Biochemist: The target is an archaeal phosphomevalonate dehydratase, possibly just one domain of it: MAGRIIHPGNCKGPILYTEVPLLIYGGIDVSTGIILEEGHPLQGECIQDKILVFPRAKGSTVGSYTLLQVKANHQAPMAIINEHCEPIIATGVIMARIPCIDEIDIKRLKHANQLEIKEGNIMYC

The starting design is a 91-residue minibinder: DDEEIDELLEKAIEQAEEFEKEFDEEEKFARKLLAKLFKNEEELKEIFRQIFRLFKKEDDEESLKIIGKIALVVAVAIRALRKKKKKKKKQ

Structure prediction before any mutation:
């Protein structure tokens, strides 16, 4: 399947999936890549080297800095797949050079364990 | 087009000192991080061009406001890089 390429890149790896919007600023420990957001289904999970799938971010205008910080700390996800990527998150993935595709019906991915992203195409593997 | 985007960014750069006075702590942090991670202004310009091209079509007030904030942060970061380059030439 394919969507809008926010930042290009090829990768293959394990999925980390949620249908719940993800708090980026203040919701992720930039030193460890661990999701801290209280009550979130992925709380305690590490985003490092995962294909991170969620519908959209929530929270304020500083999410892009969080993505830069996790990348600088080597804790960044391998790629991000969204239903909609907000301009702030798009800025963050472009600056951090994290592959990102949006306009995806993420429910089609909820049973996947691994995905491949190649030339803007998302494939089960 | 890229020429229109560059003109918008150059206008923001000209006013960068005034804009920076109004930055909150998060914007100040972003400027420092951008200047640390990106060593030439063409990289920063290309990032802004990509954002503008992706989101200009959404044409809603919230997206336009966020794009404006990104432009200001990028402009201030470019101005800081130009100052650093100018200082090196004097040495």
């Amino acid at each position: 399947m394919a969507g809008r390429i926010i930042h290009p890149g090829n990768c293959k790896g394990p999925i980390l999936y949620t249908e719940v919007p993800l708090l980026i600023y203040g919701g992720i420990d930039v030193s460890t890549g661990i999701i801290l957001e209280e009550g979130h289904p992925l709380q305690g999970e590490c985003i490092q080297d995962k294909i991170l799938v969620f519908p959209r971010a929530k929270g304020s205008t500083v999410g892009s800095y969080t993505l830069l910080q996790v990348k600088a700390n080597h804790q960044a996800p391998m790629a991000i797949i969204n239903e909609h990527c907000e301009p702030i998150i798009a800025t963050g993935v472009i600056m951090a050079r994290i592959p990102c595709i949006d306009e995806i019906d993420i429910k089609r991915l909820k049973h996947a364990n691994q995905l491949e992203i190649k030339e803007g195409n998302i494939m089960y593997c | 087009d890229d020429e229109e985007i560059d003109e918008l960014l150059e206008k923001a750069i000209e006013q960068a000192e005034e804009f920076e006075k109004e930055f909150d702590e998060e914007e100040k942090f972003a400027r420092k991080l951008l200047a640390k991670l990106f060593k030439n202004e063409e990289e920063l310009k290309e990032i802004f061009r990509q954002i503008f091209r992706l989101f200009k079509k959404e044409d809603d007030e919230e997206s336009l406001k966020i794009i404006g904030k990104i432009a200001l942060v990028v402009a201030v970061a470019i101005r800081a890089l130009r100052k650093k380059k100018k200082k090196k030439k004097k040495q």

How does it sit?

Structural biologist: The binder's helix 2 lies against target V62, Y65, L68 and Q69. Helix 3 covers target A90, T91, I94 and M95, with salt bridges to target R4 and R97 on either side, and helix 4 reaches target I88 and T91. All structures and outcomes here come from computer prediction, not laboratory measurement.

Biochemist: The first step is E22K+E26H+I47T+Q50S. Binder E22 has no steady contact, E26 touches target V62 and Y65, I47 target I94 and M95, and Q50 target I94. Is it worth keeping?

Structural biologist: Not especially; predicted binding barely changes, so the start remains the parent sequence, the best so far. H26 adds target Y25 and T47 keeps the old contacts, but S50 loses its hold. Gains and losses may cancel.

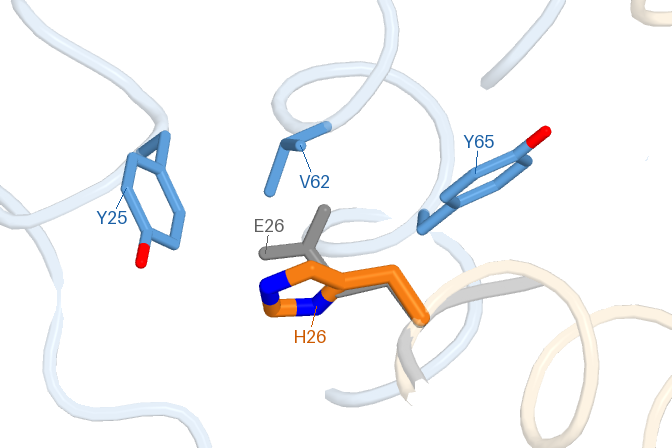
E26H beside target Y25, V62 and Y65, with the old side chain gray, the new one orange and target residues blue. In every panel, a dashed line is a polar contact in that particular model; a bond that most other predictions lack is treated as absent in the text.

Biochemist: Next is F29N+L33V+L54A+F55M. Binder F29 meets target Y65 and Q69, L33 target L68, L54 target R4 and I6, and F55 the target patch around P87. How does it stack up?

Structural biologist: Behind the parent sequence, as predicted, with no reliable placement on the target. Trimming hydrophobic side chains on both helices probably removes too much packing, though no single substitution can be blamed.

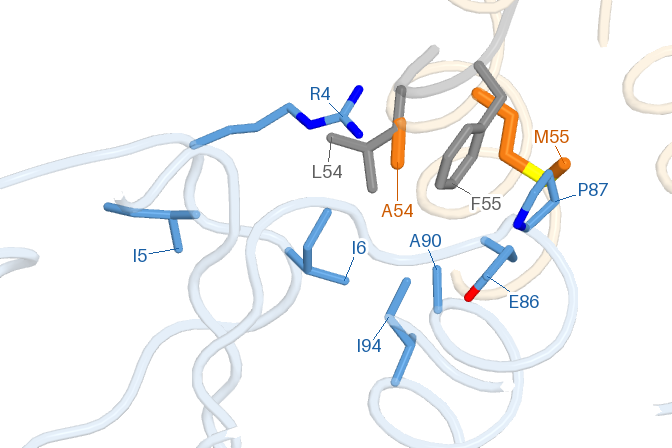
F55M and L54A with target R4, I6, P87 and A90.

Biochemist: E26V+F38I+I47F+F55L changes binder E26, I47 and F55 again, plus F38, which rests on target M95. Gain or loss?

Structural biologist: Seemingly a loss of predicted binding. The docking becomes uncertain. All the new residues are hydrophobic, which suggests that greasiness cannot replace shape.

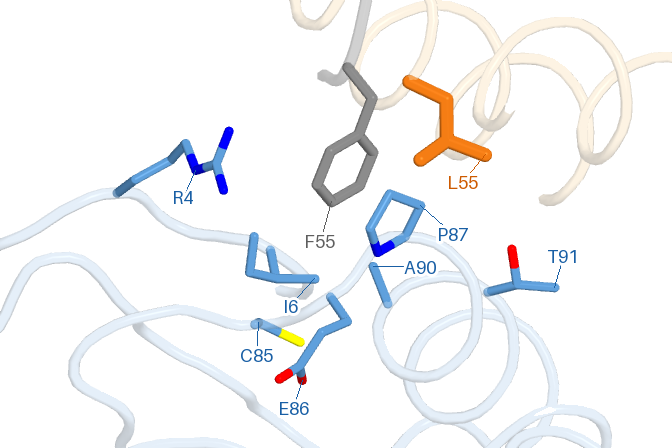
F55L with target C85, E86, P87 and A90.

Biochemist: In E26R+A30F+L33F+E58D, binder E26 and A30 start against target Y65, L33 against target L68, and E58 paired with target R4. This would impair recognition. True?

Structural biologist: Not true; modelled recognition stays about steady. F30 reaches target S64 and M95, and F33 target Y65 and L68. R26 retains only target V62, and the shorter D58 loses the salt bridge. Aromatic packing may offset those losses.

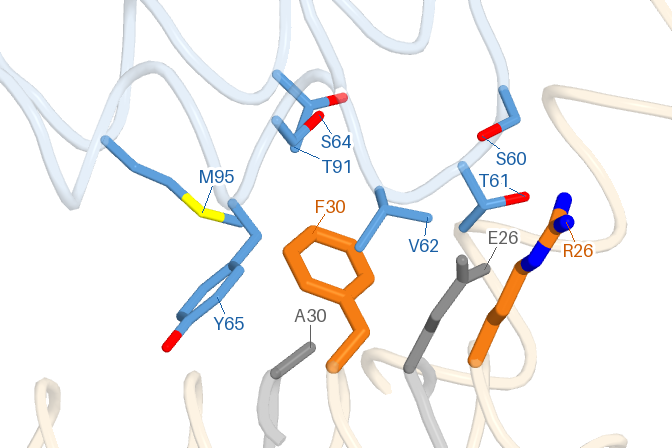
E26R and A30F with target V62, S64, Y65 and M95.

Biochemist: Take E27L+L33M+E43D+I51Y. Binder E27 grazes target Y65, L33 touches target L68, E43 pairs with target R97, and I51 sits on target A90, T91 and I94. True or false: binding changes very little?

Structural biologist: False; predicted binding deteriorates, and no dependable pose emerges. Tyrosine may fit poorly where isoleucine lies close against the target helix, but the other substitutions could contribute.

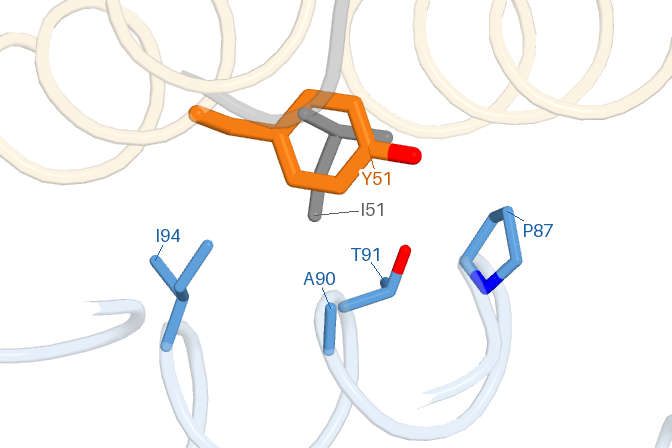
I51Y with target P87, A90, T91 and I94.

Biochemist: L33F+F38V alters the binder's contacts with target L68 and M95, respectively. Would it outcompete the parent sequence?

Structural biologist: Plausibly not; the predictions look evenly matched. The binder shifts, and F33 spreads over target L68, K71, A72 and A96, while V38 has no steady partner. The larger ring may compensate for the lost one.

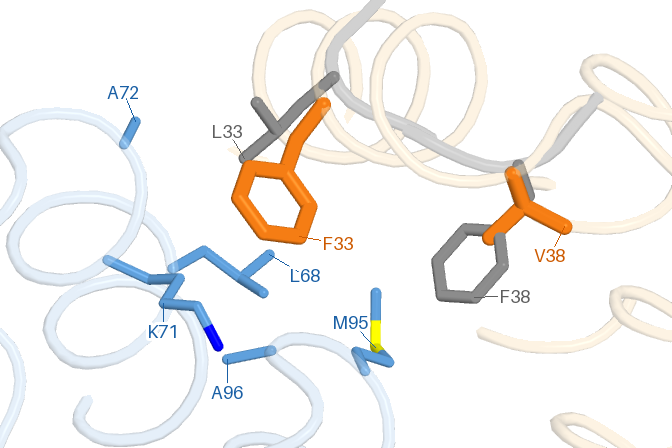
L33F and F38V with target L68, K71, A72, M95 and A96.

Biochemist: Now L33N+I51F+F55D+S63I. Binder L33 touches target L68, I51 and F55 both meet target A90, and S63 skims target P87. Worth adopting?

Structural biologist: No, predicted binding declines, and the binder finds no convincing position. Asparagine and aspartate would bring polar groups onto largely nonpolar surface, a likely cost, though neither is isolated here.

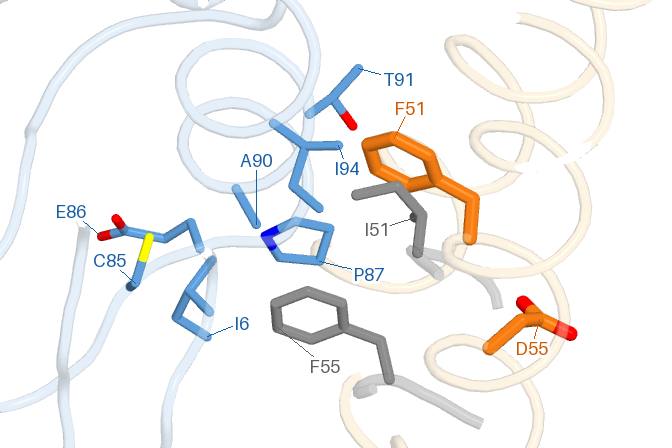
I51F and F55D with target P87, A90, T91 and I94.

Biochemist: Where does E26F+E27R+F29M+I66F stand? Binder E26, E27 and F29 surround target Y65, and I66 touches target I88.

Structural biologist: Roughly level in the prediction. F26 holds target V62 and Y65, M29 keeps Y65 but drops Q69, and R27 has no steady contact. F66 adds target P87. These positions seem fairly accommodating.

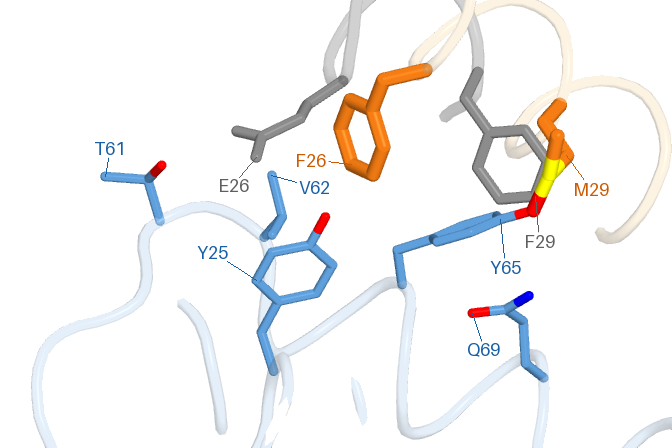
E26F and F29M with target V62, Y65 and Q69.

Biochemist: L54K comes alone. Binder L54 packs against target R4 and I6, with a backbone hydrogen bond to R4. Gain or loss?

Structural biologist: Seemingly a loss, by prediction, leaving no trustworthy pose. Lysine probably suffers twice, giving up leucine's nonpolar packing and bringing positive charge toward target R4.

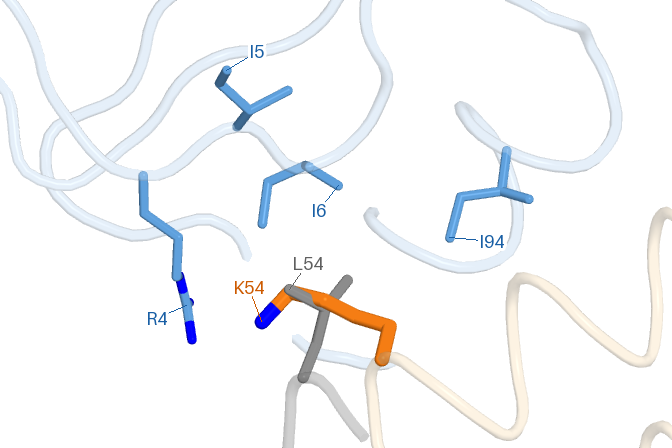
L54K with target R4, I5, I6 and I94.

Biochemist: E43R+L54I changes that same leucine and the binder's salt bridge to target R97. Recognition would be impaired. True?

Structural biologist: Not true; computed recognition stays about the same. I54 still packs against target R4 and I6, consistent with a hydrophobic preference there. R43 puts like charge near target R97, so the salt bridge appears dispensable, perhaps offset by added helix 2 packing on target Y65 and L68.

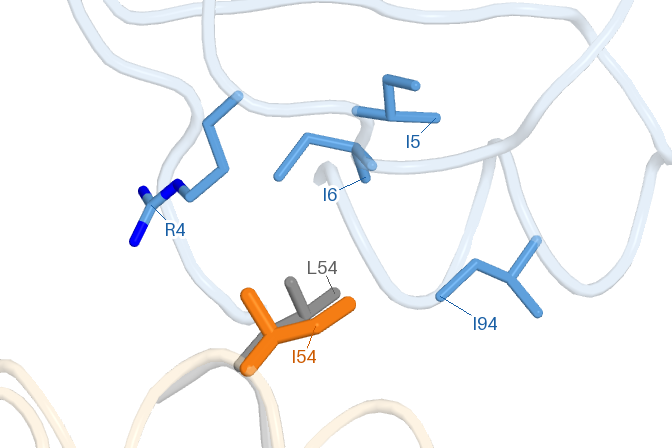
L54I with target R4, I5, I6 and I94.

Biochemist: E43D+I51S shortens the binder's partner for target R97 and its contact with target A90, T91 and I94. True or false: little changes?

Structural biologist: False; predicted binding worsens, with no clear docking arrangement. Since position 43 tolerated a charge reversal, I suspect serine, which would leave a nonpolar patch poorly covered. That remains an inference.

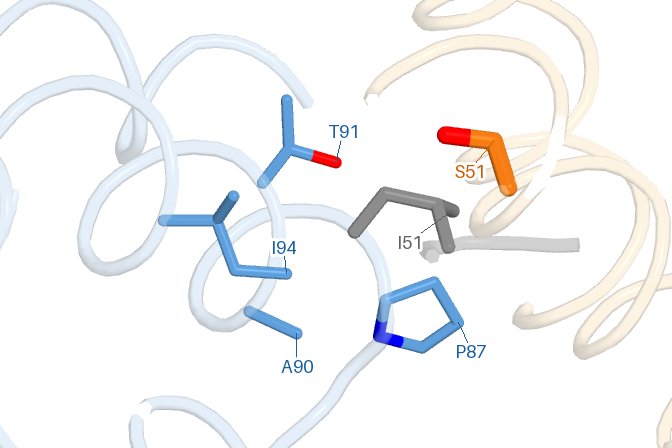
I51S with target P87, A90, T91 and I94.

Biochemist: In L37M+Q50D, binder L37 starts out just brushing target L68, and Q50 lies on target I94. Would this outcompete the parent sequence?

Structural biologist: Yes, plausibly, and by a large predicted margin; it becomes the parent sequence. The pose shifts. M37 packs against target L68, K71 and A72, binder L33 gains target Q69 and A72, and D50 stays on target I94. Methionine's flexible reach may seat helix 2 better, and aspartate may suit nearby target R97, but their shares cannot be separated.

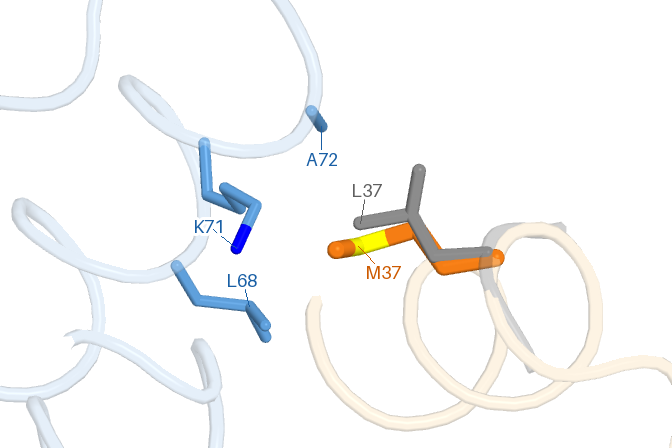
L37M with target L68, K71 and A72.

Biochemist: E26H returns, now alone. In this parent sequence, binder E26 touches only target V62. Worth keeping?

Structural biologist: Yes, predicted binding improves, and it is carried forward. H26 contacts target V62 and Y65, and binder I51 picks up target I94. A ring probably suits that valine and tyrosine better than a carboxylate does. In the first step, the accompanying substitutions or the earlier pose may have masked this.

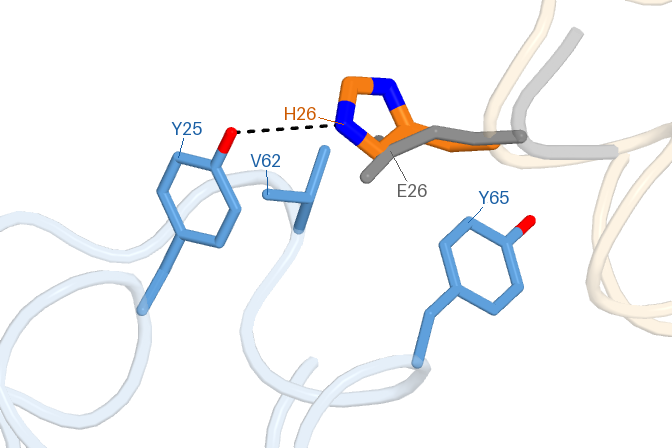
E26H with target Y25, V62 and Y65.

Biochemist: How does E27Q+F29I+F52Y+I66L compare? Binder E27 touches target Y65, F29 target Q69 and I66 target I88, while F52 has no steady contact.

Structural biologist: Ahead in predicted binding, so it is the new parent sequence. Q27 and I29 only graze their old partners, Y52 stays off the interface, and L66 keeps target I88. The contacts do not explain the gain.

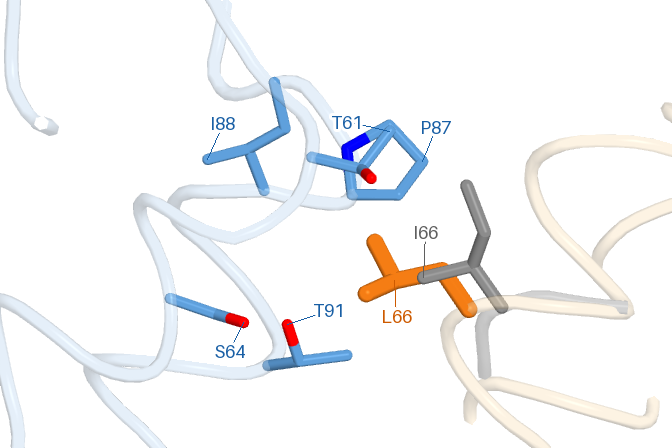
I66L with target P87, I88 and T91.

Biochemist: Then L66Y, replacing the binder leucine on target I88. Gain or loss?

Structural biologist: Seemingly a loss in the model, so leucine stays. Y66 touches target T61, I88 and T91 and hydrogen-bonds to target S64, but binder M37 loses target K71 and A72. Phenylalanine was tolerated here in an earlier combination, so bulk alone is a doubtful explanation. Accommodating the hydroxyl may pull helix 2 out of place.

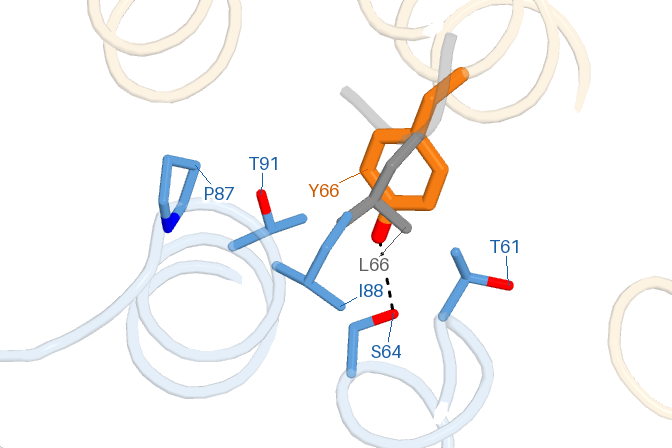
L66Y with target T61, S64, I88 and T91.

Biochemist: In D24S+L33N, binder D24 has no steady contact, while L33 lies across target L68, Q69 and A72. This would impair recognition. True?

Structural biologist: True, predicted recognition suffers. N33 retains only target A72, and the binder shifts, with H26 losing target V62 and M37 losing target A72. S24 still has no steady contact, so the polar replacement for leucine is the likelier cause.

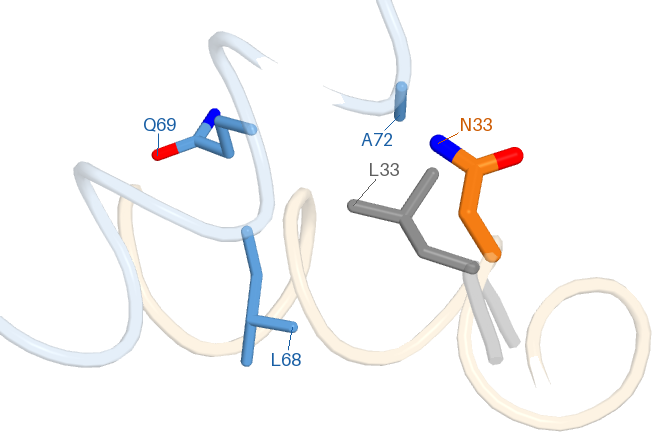
L33N with target L68, Q69 and A72.

Biochemist: Which design is best overall?

Structural biologist: The one carrying E26H+E27Q+F29I+L37M+Q50D+F52Y+I66L, with a confidently modelled interface and far better predicted binding than the start: DDEEIDELLEKAIEQAEEFEKEFDEHQKIARKLLAKMFKNEEELKEIFRDIYRLFKKEDDEESLKLIGKIALVVAVAIRALRKKKKKKKKQ

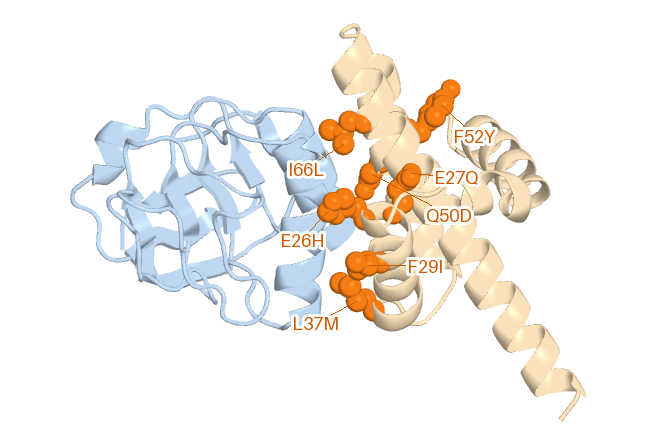
The final complex, with the target pale blue, the binder pale orange and side chains that differ from the start as orange spheres.

Biochemist: So what does this target want?

Structural biologist: The predictions favor mostly nonpolar coverage of its two helices. On binder helix 2, that means histidine at 26 against target Y25, V62 and Y65, and leucine at 33 with methionine at 37 over target L68 and A72. On helix 3, they favor aliphatic residues at 47, 51 and 54, covering target A90, T91, I94 and M95, plus aspartate at 50, which ends up in a salt bridge with target R97. On helix 4, leucine at 66 meets target I88, and isoleucine at 70 meets target Y65, T91 and M95.

They argue against lysine at binder 54, tyrosine at 66 and probably asparagine at 33. Every combination replacing binder I51 or F55 also fared worse, though neither was changed alone. Extra contacts at one position seem a poor bargain when they cost helix 2 its packing.